# Reading a Zinc-Finger Site Through Antibody Replacements

Target Tyr48 is the landmark of this site: an aromatic side chain on a loop, between Asn47 and Cys49. Around it lie small or polar residues (Ser29, Ala30, Asn31) and several acids (Asp22, Asp24, Glu27, Glu67). The target is a bacterial transcription factor zinc-finger domain-containing protein; zinc fingers typically use cysteines to hold zinc.

The binder is an antibody Fv. H: marks its heavy chain and L: its light chain; residues without a prefix belong to the target. Numbering runs sequentially along each chain. Structures and outcomes alike are computed, not measured.

Target sequence: MPLDYYEDDDDKGSAGRGGRKDFDCPECSANNPLDDALADGQEVLCNYCGCSFLVKATDDGRFKFREI

Starting design: VH: QVQLPESGPRLVKPSETLSLTCSVSGESINKKGYIWTWIRQHPGKGLEWIGNIYPSGRALYSPSLKTRLTISIDTSKNQFYLRLNSATAADTAVYYCARLIVESLPGEGSALYFDVWGQGTTVTVSS VL: DIVMTQSPLSLPVTPGEPASISCRSSQSLLDIFGLTNLDWYLQKPGQSPQLLIYLVSKRASGVPDRFSGSGSGTYFTLKISRVEAEDVGVYYCMQPGFLPITFGQGTKVEIK

Here is the predicted structure of the unmutated complex.
Amino acid sequence: MPLDYYEDDDDKGSAGRGGRKDFDCPECSANNPLDDALADGQEVLCNYCGCSFLVKATDDGRFKFREI
Amino acid sequence: QVQLPESGPRLVKPSETLSLTCSVSGESINKKGYIWTWIRQHPGKGLEWIGNIYPSGRALYSPSLKTRLTISIDTSKNQFYLRLNSATAADTAVYYCARLIVESLPGEGSALYFDVWGQGTTVTVSS
Amino acid sequence: DIVMTQSPLSLPVTPGEPASISCRSSQSLLDIFGLTNLDWYLQKPGQSPQLLIYLVSKRASGVPDRFSGSGSGTYFTLKISRVEAEDVGVYYCMQPGFLPITFGQGTKVEIK
């Protein structure tokens, strides 16, 4: 079963219009800028380690990541 | 103070397996943002990256060594390991373990650098 | 593989004078995020390598300000504004941003 990785308080990105536009890779911690704000149901790729994740929004307005 | 002593046999016979241990002290091997790395230096020559391992156990290998190479980690012992099968004289080198820092730059990507190196251990492959 | 080529390979210096080492990569080191990872390491005689510069121009903790890095794309420079006797050793550039990680062949700096 893939593990879900929960965003912590240190995962603040370049905040801007339309929400958060980056993520820190749950596997390697590398910051990955995004063209569009992070969104529920989005698939993201860490450009540094090559892992991919499914993004799910949580009830508290944070995100969790499931390796796919 | 983080230290990364390397240990293992200094003399390896050709065709045998070169095996080394890096013992991490002063820090947990299982912390976020650290990648554990093997690097070697041939006599009178420069540095060559061997491979990386993450705390999860996922490893990345130099393509030139990949077919003979295994890197593993034991977080309960705070150690990571190098195994290089079918050793030849060309594997004679000083072997270093090192910590690769992944420094998140929010919205901008990441800096990558080796901030801590072991003292190095010489391995000679000779009959 | 990105080949890193240093020049010169041997650099005799006089204490108090400036020194400059170049590093050229076979491909641009600018990543898709607009960031460049290019590091410099010094290996003093009988020691392990130690970090001097990362991200092209940022000095590591404890590194004197006489060391500076610059460059972009495929061409990078390490400068020592006033060489001291403790600066002798082999200097390596390294790119960690594209796998496999690759080093330059080294520049030996020694007092003439």
């Amino acid at each position: 079963m893939p593990l879900d990785y929960y965003e912590d308080d240190d995962d603040k990105g370049s905040a801007g219009r339309g929400g958060r536009k980056d993520f820190d890779c749950p596997e390697c911690s590398a910051n990955n800028p995004l063209d569009d704000a992070l969104a529920d149901g989005q698939e993201v790729l860490c450009n540094y380690c090559g892992c991919s994740f499914l993004v799910k929004a949580t009830d508290d307005g944070r995100f969790k990541f499931r390796e796919i | 103070q983080v230290q990364l002593p390397e240990s293992g046999p200094r003399l390896v016979k050709p065709s045998e397996t070169l095996s080394l241990t890096c013992s991490v002290s002063g820090e947990s091997i299982n912390k976020k943002g650290y990648i554990w790395t093997w690097i070697r230096q041939h006599p009178g020559k420069g540095l060559e990256w061997i491979g990386n391992i993450y705390p999860s156990g996922r490893a990345l290998y130099s393509p030139s060594l990949k077919t003979r190479l295994t890197i593993s980690i034991d977080t309960s012992k705070n150690q990571f390991y190098l195994r290089l099968n079918s050793a030849t004289a060309a594997d004679t080198a000083v072997y270093y373990c090192a910590r690769l820092i992944v420094e998140s730059l929010p919205g901008e990507g990441s800096a990558l650098y080796f901030d801590v190196w072991g003292q190095g251990t010489t391995v000679t492959v000779s009959s | 593989d990105i080949v890193m080529t240093q020049s010169p390979l041997s650099l005799p210096v006089t204490p108090g004078e400036p020194a400059s080492i170049s590093c050229r990569s076979s491909q641009s080191l600018l990543d898709i995020f607009g960031l460049t990872n290019l590091d410099w390491y010094l290996q003093k005689p009988g020691q392990s390598p130690q970090l001097l510069i990362y991200l092209v121009s940022k000095r590591a903790s404890g590194v004197p300000d006489r060391f500076s890095g610059s460059g972009s794309g495929t061409y990078f420079t390490l400068k020592i504004s006033r060489v001291e006797a403790e600066d002798v050793g082999v200097y390596y550039c390294m790119q960690p941003g594209f796998l496999p990680i690759t080093f330059g062949q080294g520049t030996k700096v020694e007092i003439k």

The starting design is the first reference. Each variant is compared with the current reference and takes its place only if predicted to bind better.

## H:glycine 33 to aspartate, H:serine 110 to asparagine

Can CDR-H1 and CDR-H3 each take a larger polar residue here? The variant is predicted to impair binding, plainly though not drastically, so the reference stays. H:Gly33 offers a backbone hydrogen bond to Ser29. H:Ser110 packs against Ala30 and Tyr48, and hydrogen-bonds with Asn31 and Tyr48. With both replaced, the model no longer places either residue reliably. Added bulk in tight spots is a likely reason, but the two effects cannot be separated.

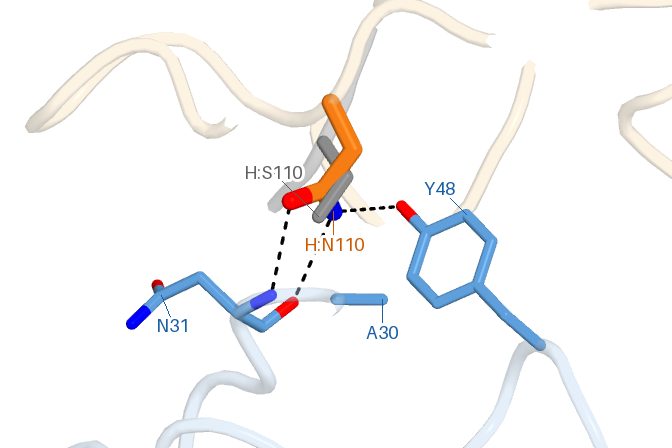
H:serine 110 to asparagine beside target Ala30, Asn31 and Tyr48, with the old side chain gray, the new one orange and the target blue. The close-ups each come from a single predicted structure, whose polar contacts are dashed; some don't hold up in repeat predictions, and the text doesn't count them.

## H:glycine 107 to tyrosine, H:glycine 109 to tyrosine

What if two CDR-H3 glycines both become tyrosine? The predicted effect is strongly negative, and the reference is unchanged. Both glycines work through their backbones: H:Gly107 hydrogen-bonds to Asp22 and Asn31, H:Gly109 to Asn31. The prediction gives no trustworthy placement for either tyrosine. Two large rings may disturb a loop that relies on its backbone.

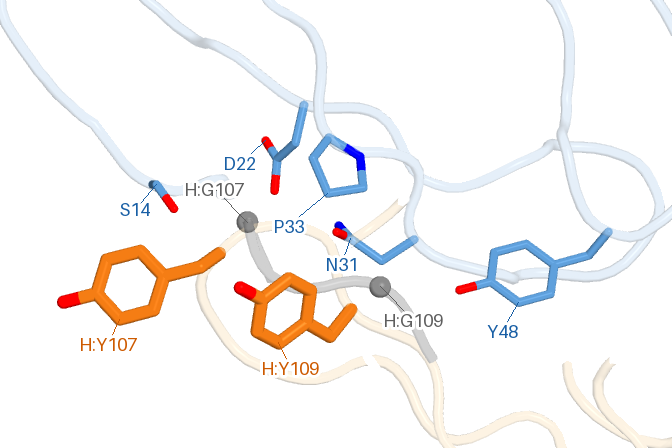
H:glycine 107 and H:glycine 109 to tyrosine, laid onto the earlier design's pose, with target Ser14, Asp22, Asn31, Pro33 and Tyr48.

## H:proline 55 to alanine, H:glycine 107 to leucine

Does H:107 accept a mid-sized greasy side chain, while CDR-H2 swaps a proline for alanine? This variant outperforms the reference in silico and becomes the new one. H:Leu107 keeps the backbone hydrogen bonds to Asp22 and Asn31 and adds packing against Lys21 and Asp22. H:55 has no steady contact before or after. The extra packing plausibly helps, though the alanine's share is unknown.

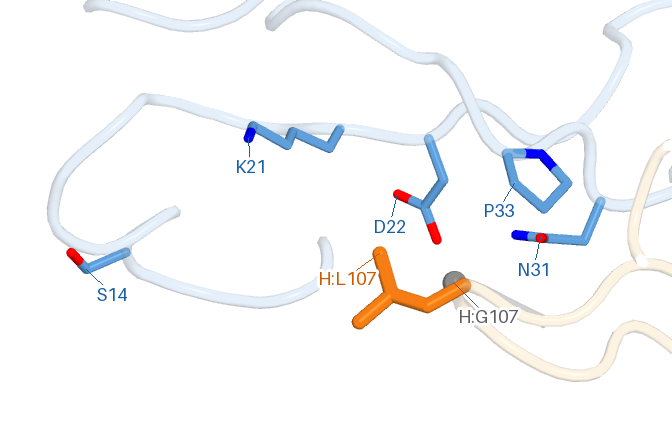
H:glycine 107 to leucine near target Ser14, Lys21, Asp22, Asn31 and Pro33.

## L:phenylalanine 33 to proline, L:leucine 99 to tyrosine

Should CDR-L1 trade an aromatic ring for a compact proline while CDR-L3 gains a ring? The pair is predicted to be advantageous, and it is carried forward. L:Phe33 packs on Asn32, Pro33, Asn47 and Tyr48; L:Pro33 keeps all but Asn32. L:99 only grazes Tyr48 either way. Nearby, L:Asp31 now packs on Tyr48, so the smaller proline may let the loop settle closer.

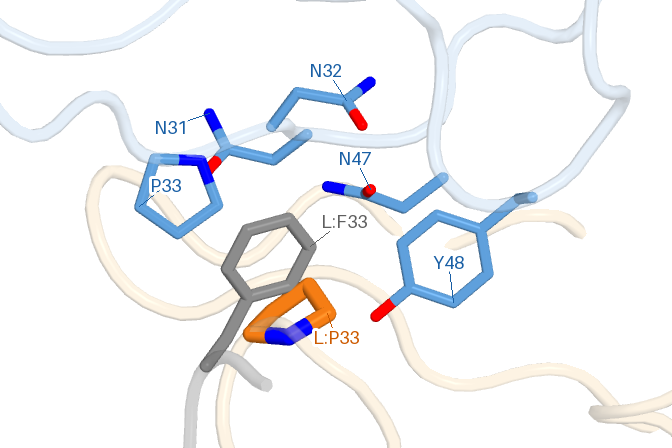
L:phenylalanine 33 to proline with target Asn31, Asn32, Pro33, Asn47 and Tyr48.

## H:proline 106 to valine, H:leucine 107 to glycine, L:proline 33 to valine

What follows when H:107 returns to glycine and two prolines become valine? The variant is predicted to be very harmful, and the reference holds. H:Gly107 retains its backbone hydrogen bonds but loses the packing on Lys21 and Asp22. L:Val33 no longer touches Tyr48, and H:Ser110 and L:Asp31 stop packing there too. H:106 stays at the edge of Asp22 and Asn31, while H:Val102 gains Ser29. Lost packing around Tyr48 probably matters, but three edits share the blame.

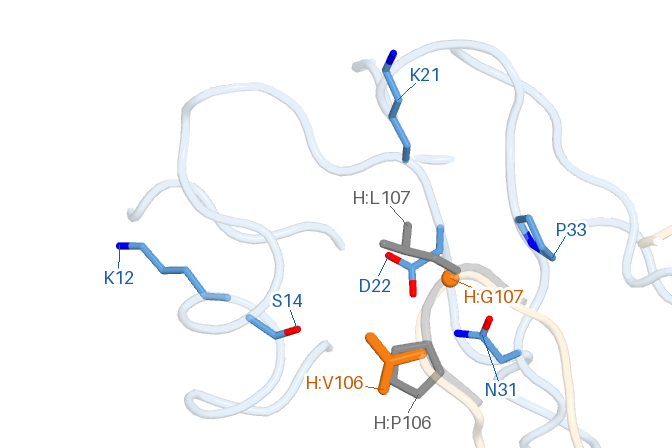
H:leucine 107 to glycine and H:proline 106 to valine, with target Lys12, Ser14, Lys21, Asp22, Asn31 and Pro33.

## H:arginine 58 to phenylalanine, H:serine 104 to aspartate, H:leucine 107 to glutamine

Can the heavy chain lose a positive charge in CDR-H2 and change two CDR-H3 residues? Binding is predicted to suffer badly; the reference remains. There, H:Arg58 packs on Glu27 and Cys51 and forms salt bridges with Glu27 and Glu67. H:Ser104 hydrogen-bonds to Asp24, and H:Leu107 packs on Lys21 and Asp22. None of the replacements can be positioned with confidence. Phenylalanine has no charge to offer the two glutamates, a likely part of the loss.

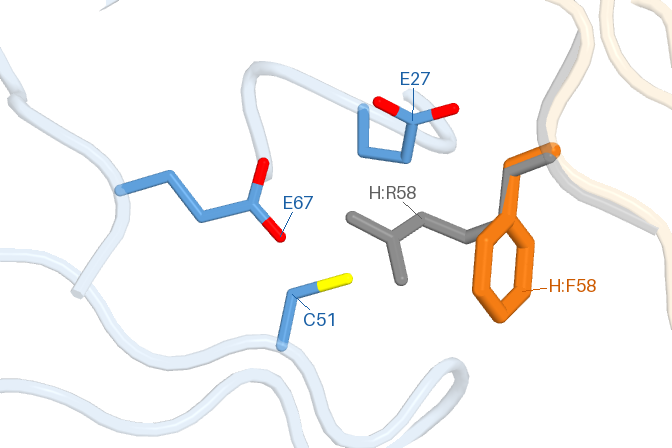
H:arginine 58 to phenylalanine, laid onto the earlier design's pose, with target Glu27, Cys51 and Glu67.

## H:tyrosine 54 to asparagine, H:arginine 58 to phenylalanine

How does the same phenylalanine fare beside a second CDR-H2 change? It underperforms in silico by a wide margin and is not kept. H:Tyr54 packs on Glu27 and Cys28, next to the ground H:Arg58 covers. In the variant, neither new residue has a dependable position. The lost positive charge again offers a reason, though asparagine also gives up the aromatic surface of tyrosine.

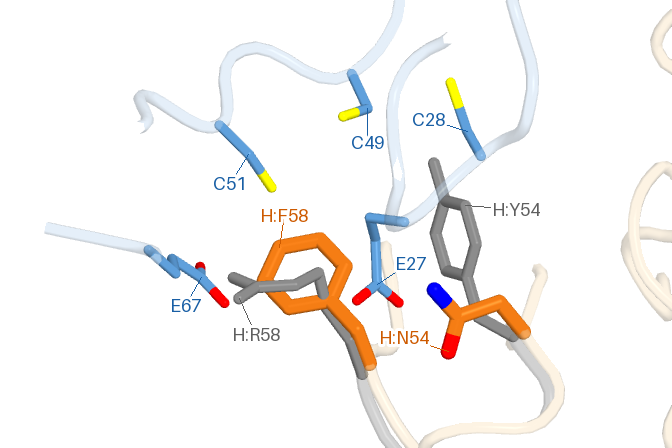
H:arginine 58 to phenylalanine and H:tyrosine 54 to asparagine, laid onto the earlier design's pose, with target Glu27, Cys28, Cys49, Cys51 and Glu67.

## H:proline 106 to tyrosine, L:tyrosine 99 to lysine

Would reaching further from CDR-H3 and CDR-L3 gain anything? The predicted effect is strongly negative, so the reference stands. Both newcomers do find contacts: H:Tyr106 packs on Asp22, and the side chain of L:Lys99 hydrogen-bonds to the backbone of Tyr48. Yet H:Leu107 loses its backbone hydrogen bond to Asp22, and H:Glu108 loses its own to Asn31. The new contacts apparently do not repay that disruption.

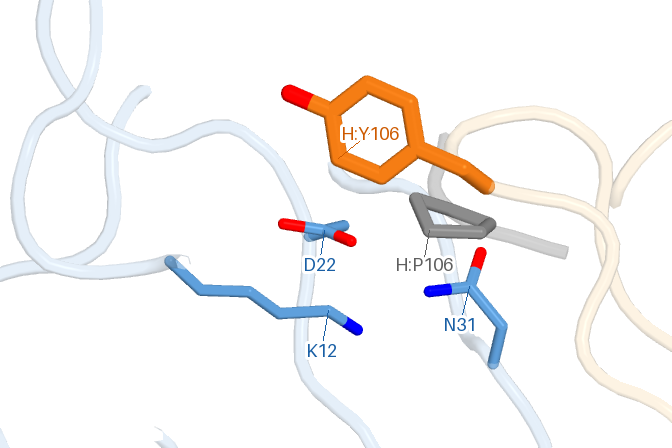
H:proline 106 to tyrosine near target Lys12, Asp22 and Asn31.

## H:glycine 109 to arginine, H:serine 110 to leucine

Can neighboring small residues in CDR-H3 become long or greasy? The variant is predicted to be severely damaging, leaving the reference in place. H:Gly109 supplies a backbone hydrogen bond to Asn31; H:Ser110 combines packing on Ala30 and Tyr48 with hydrogen bonds. Neither contact set can be read reliably after the change. Leucine cannot replace serine's side-chain hydrogen bond to the backbone of Asn31, which may contribute.

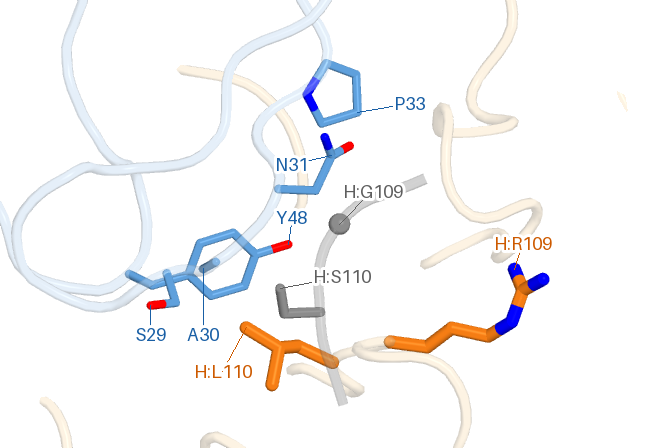
H:serine 110 to leucine and H:glycine 109 to arginine, with target Ser29, Ala30, Asn31, Pro33 and Tyr48.

## H:arginine 58 to tyrosine, H:glutamate 108 to aspartate

Does a ring with a polar hydroxyl serve at H:58, alongside a shorter acid at H:108? Computed binding falls sharply, and the reference is retained. H:Arg58 holds Glu27 and Glu67 by charge; H:Glu108 contributes a backbone hydrogen bond to Asn31. The model settles on no clear arrangement for either replacement. Neutral tyrosine cannot form arginine's salt bridges, a probable but not isolated cause.

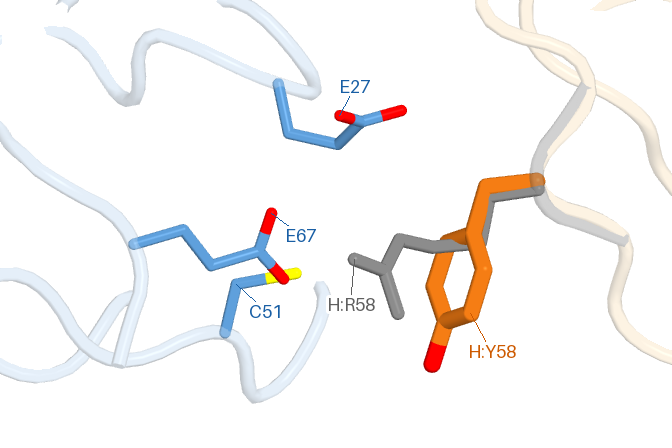
H:arginine 58 to tyrosine, laid onto the earlier design's pose, with target Glu27, Cys51 and Glu67.

## L:aspartate 31 to glutamine, L:proline 33 to alanine

What happens if CDR-L1 loses both its acid and its proline? The result is predicted to be very harmful, and the reference is kept. L:Asp31 hydrogen-bonds to and packs on Tyr48; L:Gln31 only skims it. L:Ala33 still meets Pro33 but loses Asn47 and Tyr48. H:Glu108 also loses its backbone hydrogen bond to Asn31. Weaker cover over Tyr48 is a reasonable explanation for the pair.

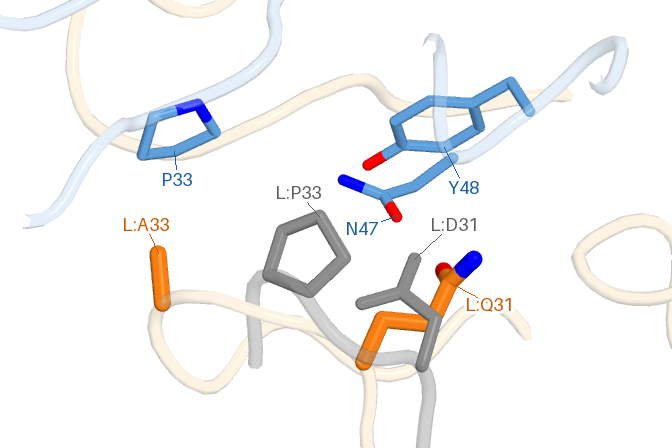
L:proline 33 to alanine and L:aspartate 31 to glutamine around target Pro33, Asn47 and Tyr48.

## H:glycine 33 to leucine, H:leucine 107 to glycine, H:serine 110 to tyrosine

Can bulk move from H:107 to H:33 and H:110? In silico the variant underperforms heavily; nothing is carried forward. The reference has a backbone hydrogen bond from H:Gly33 to Ser29, packing by H:Leu107 on Lys21 and Asp22, and the compact H:Ser110 between Ala30 and Tyr48. The prediction leaves all three replacements uncertain. Crowding at H:33 and H:110 is plausible, as is the lost leucine packing.

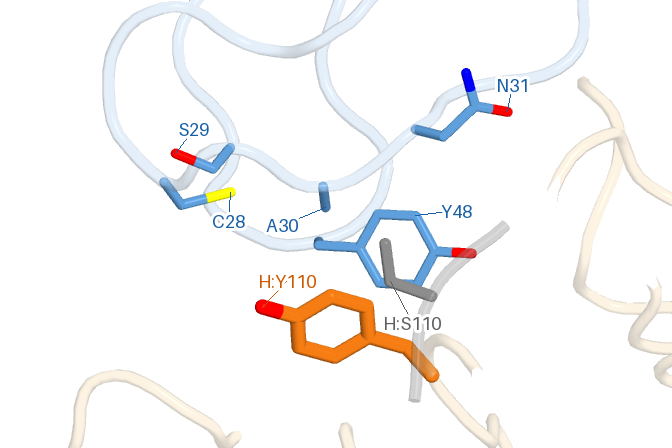
H:serine 110 to tyrosine with target Cys28, Ser29, Ala30, Asn31 and Tyr48.

## H:tyrosine 54 to phenylalanine, L:aspartate 31 to arginine

Is the hydroxyl of H:Tyr54 dispensable, and can L:31 reverse its charge? Together these changes are predicted to impair binding greatly, so the reference survives. H:Tyr54 packs on Glu27 and Cys28, while L:Asp31 hydrogen-bonds to and packs on Tyr48. No firm contacts can be assigned to the new residues. Phenylalanine preserves the ring, so the charge reversal may weigh more, but this pairing cannot settle it.

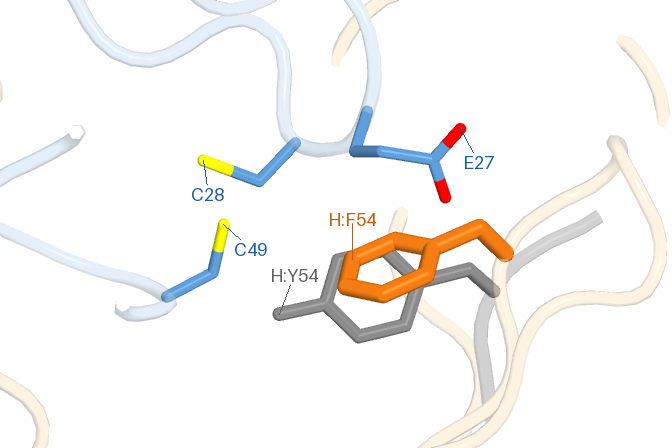
H:tyrosine 54 to phenylalanine near target Glu27, Cys28 and Cys49.

## H:proline 106 to arginine, H:leucine 107 to glutamate, L:proline 33 to asparagine

Can added charge and polarity strengthen the contact? The predicted effect is negative and large; the reference does not change. H:Arg106 gains salt bridges with Asp11 and Asp22 but sits near like-charged Arg20. H:Glu107 keeps its backbone hydrogen bonds and packs on Asp22, yet brings negative charge close to that acid. L:Asn33 hydrogen-bonds to Tyr48 but gives up packing there and on Asn47, and L:Asp31 stops packing on Tyr48. H:Val102 gains Ser29. Charge repulsion may offset the new attractions.

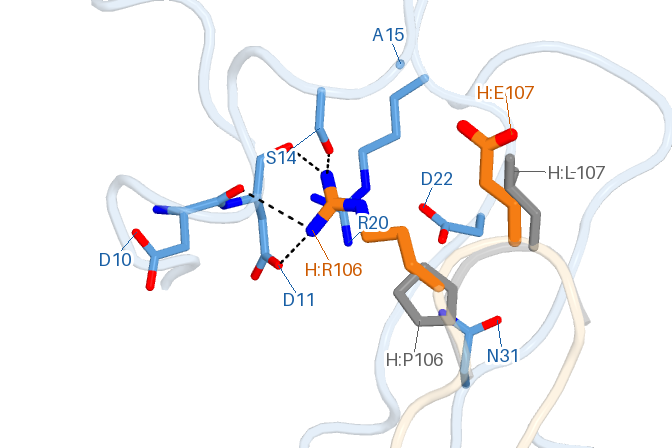
H:leucine 107 to glutamate and H:proline 106 to arginine, with target Asp10, Asp11, Ser14, Ala15, Arg20, Asp22 and Asn31.

## H:tyrosine 54 to histidine, H:serine 104 to glutamine, L:proline 33 to tryptophan

How do a smaller ring, a longer amide and a very large ring perform together? They are predicted to be strongly damaging, and the reference persists. They displace H:Tyr54's packing on Glu27 and Cys28, H:Ser104's hydrogen bond to Asp24, and L:Pro33's packing on Pro33, Asn47 and Tyr48. Their own contacts remain unresolved. Tryptophan's size may be awkward where compact proline sits, but no single edit can be blamed.

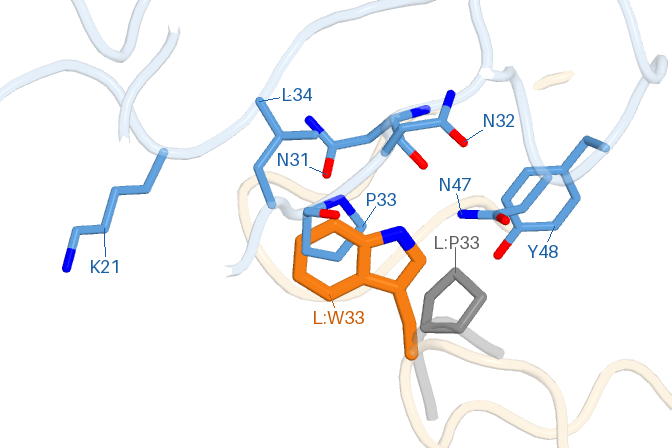
L:proline 33 to tryptophan, laid onto the earlier design's pose, with target Lys21, Asn31, Asn32, Pro33, Leu34, Asn47 and Tyr48.

## H:lysine 32 to phenylalanine, H:glycine 109 to serine

Is even a small side chain acceptable at H:109, with an aromatic at H:32 in CDR-H1? Predicted binding worsens markedly, and the reference stays put. H:Lys32 makes only slight contact with Ser29, whereas H:Gly109 gives Asn31 a backbone hydrogen bond. Neither replacement has a clear modelled position. Serine's added bulk could disturb the glycine site, though phenylalanine may also contribute.

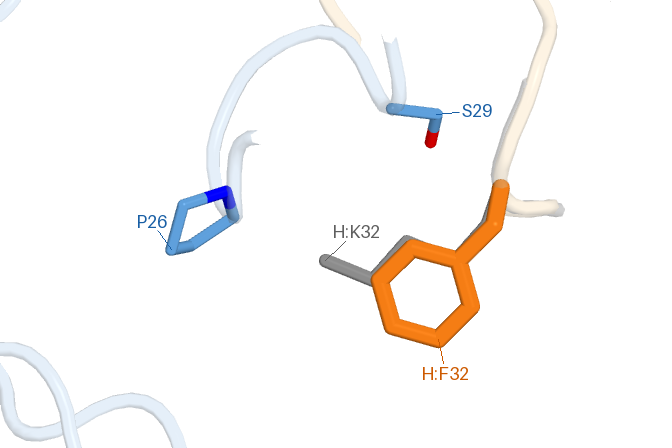
H:lysine 32 to phenylalanine, laid onto the earlier design's pose, with target Pro26 and Ser29.

## H:tyrosine 34 to arginine, H:leucine 60 to serine, H:glutamate 108 to arginine

What do two changes away from steady contacts, plus a charge reversal in CDR-H3, amount to? The combination is predicted to improve binding plainly and becomes the new reference. H:34 and H:60 have no lasting target contact before or after. H:Arg108 preserves the backbone hydrogen bond to Asn31 that H:Glu108 makes. The listed contacts therefore do not explain the gain; positive charge facing an acid-rich target may help.

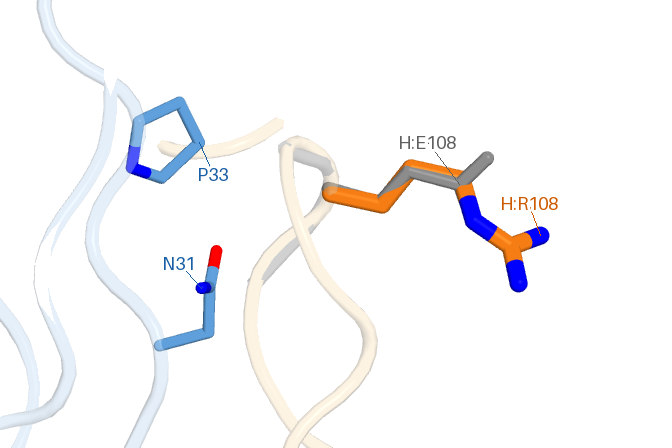
H:glutamate 108 to arginine near target Asn31 and Pro33.

## H:serine 56 to asparagine, H:valine 102 to isoleucine, H:leucine 107 to glycine

Can modest changes at H:56 and H:102 accompany a return to glycine at H:107? The variant is predicted to be highly detrimental, and the reference remains. H:Asn56 keeps the hydrogen bond to Glu27, and H:Ile102 adds Cys28 to its packing on Ala30. H:Gly107 keeps its backbone bonds but loses packing on Lys21 and Asp22. H:Tyr54 leaves Glu27, while H:Arg58 exchanges packing on Glu27 and Cys51 for a hydrogen bond to the backbone of Cys49. Lost packing is the likeliest common thread.

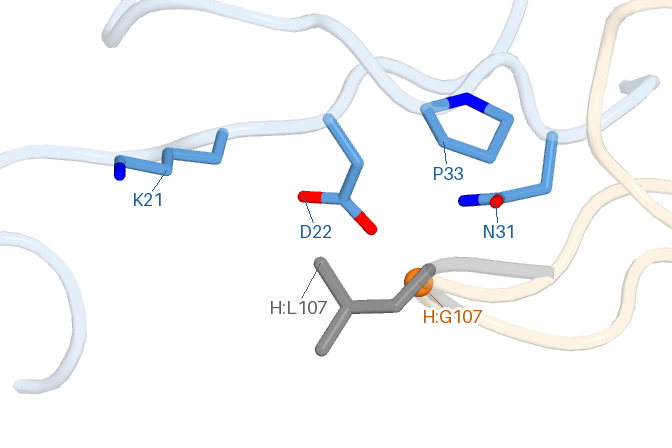
H:leucine 107 to glycine with target Lys21, Asp22, Asn31 and Pro33.

## The best design

The last reference is the overall best, predicted to bind far better than the starting design. It carries H:Tyr34Arg, H:Pro55Ala, H:Leu60Ser, H:Gly107Leu, H:Glu108Arg, L:Phe33Pro and L:Leu99Tyr.

Final design: VH: QVQLPESGPRLVKPSETLSLTCSVSGESINKKGRIWTWIRQHPGKGLEWIGNIYASGRASYSPSLKTRLTISIDTSKNQFYLRLNSATAADTAVYYCARLIVESLPLRGSALYFDVWGQGTTVTVSS VL: DIVMTQSPLSLPVTPGEPASISCRSSQSLLDIPGLTNLDWYLQKPGQSPQLLIYLVSKRASGVPDRFSGSGSGTYFTLKISRVEAEDVGVYYCMQPGFYPITFGQGTKVEIK

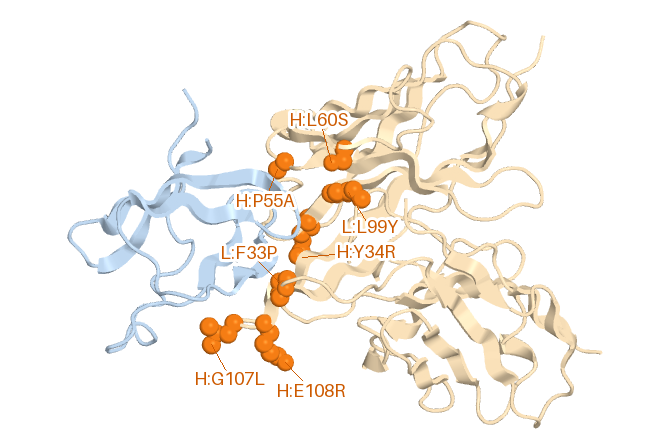
The whole final complex, with the target pale blue, the binder pale orange and side chains that differ from the start as orange spheres.

## What this target wants from a binder

The predictions favor a CDR-H3 that meets Asp22 and Asn31 through its backbone. Leucine at H:107 adds useful packing; glycine, glutamine, glutamate and tyrosine all appear in losing variants. Keep H:109 as glycine and H:110 as serine, since every larger residue tried there coincides with a loss. H:33 likewise favors glycine.

In CDR-H2, the predictions favor arginine at H:58 to answer Glu27 and Glu67, and tyrosine at H:54 to pack on Glu27 and Cys28. Around Tyr48, they favor aspartate at L:31 and compact proline at L:33. Proline at H:106 also outlasts its alternatives, and arginine at H:108 belongs to a winning combination.

Avoid neutral rings at H:58, negative charge beside Asp22, and new contacts bought by disturbing the H3 backbone. Every variant here combines edits, so these are preferences for whole combinations, not proven effects of single residues.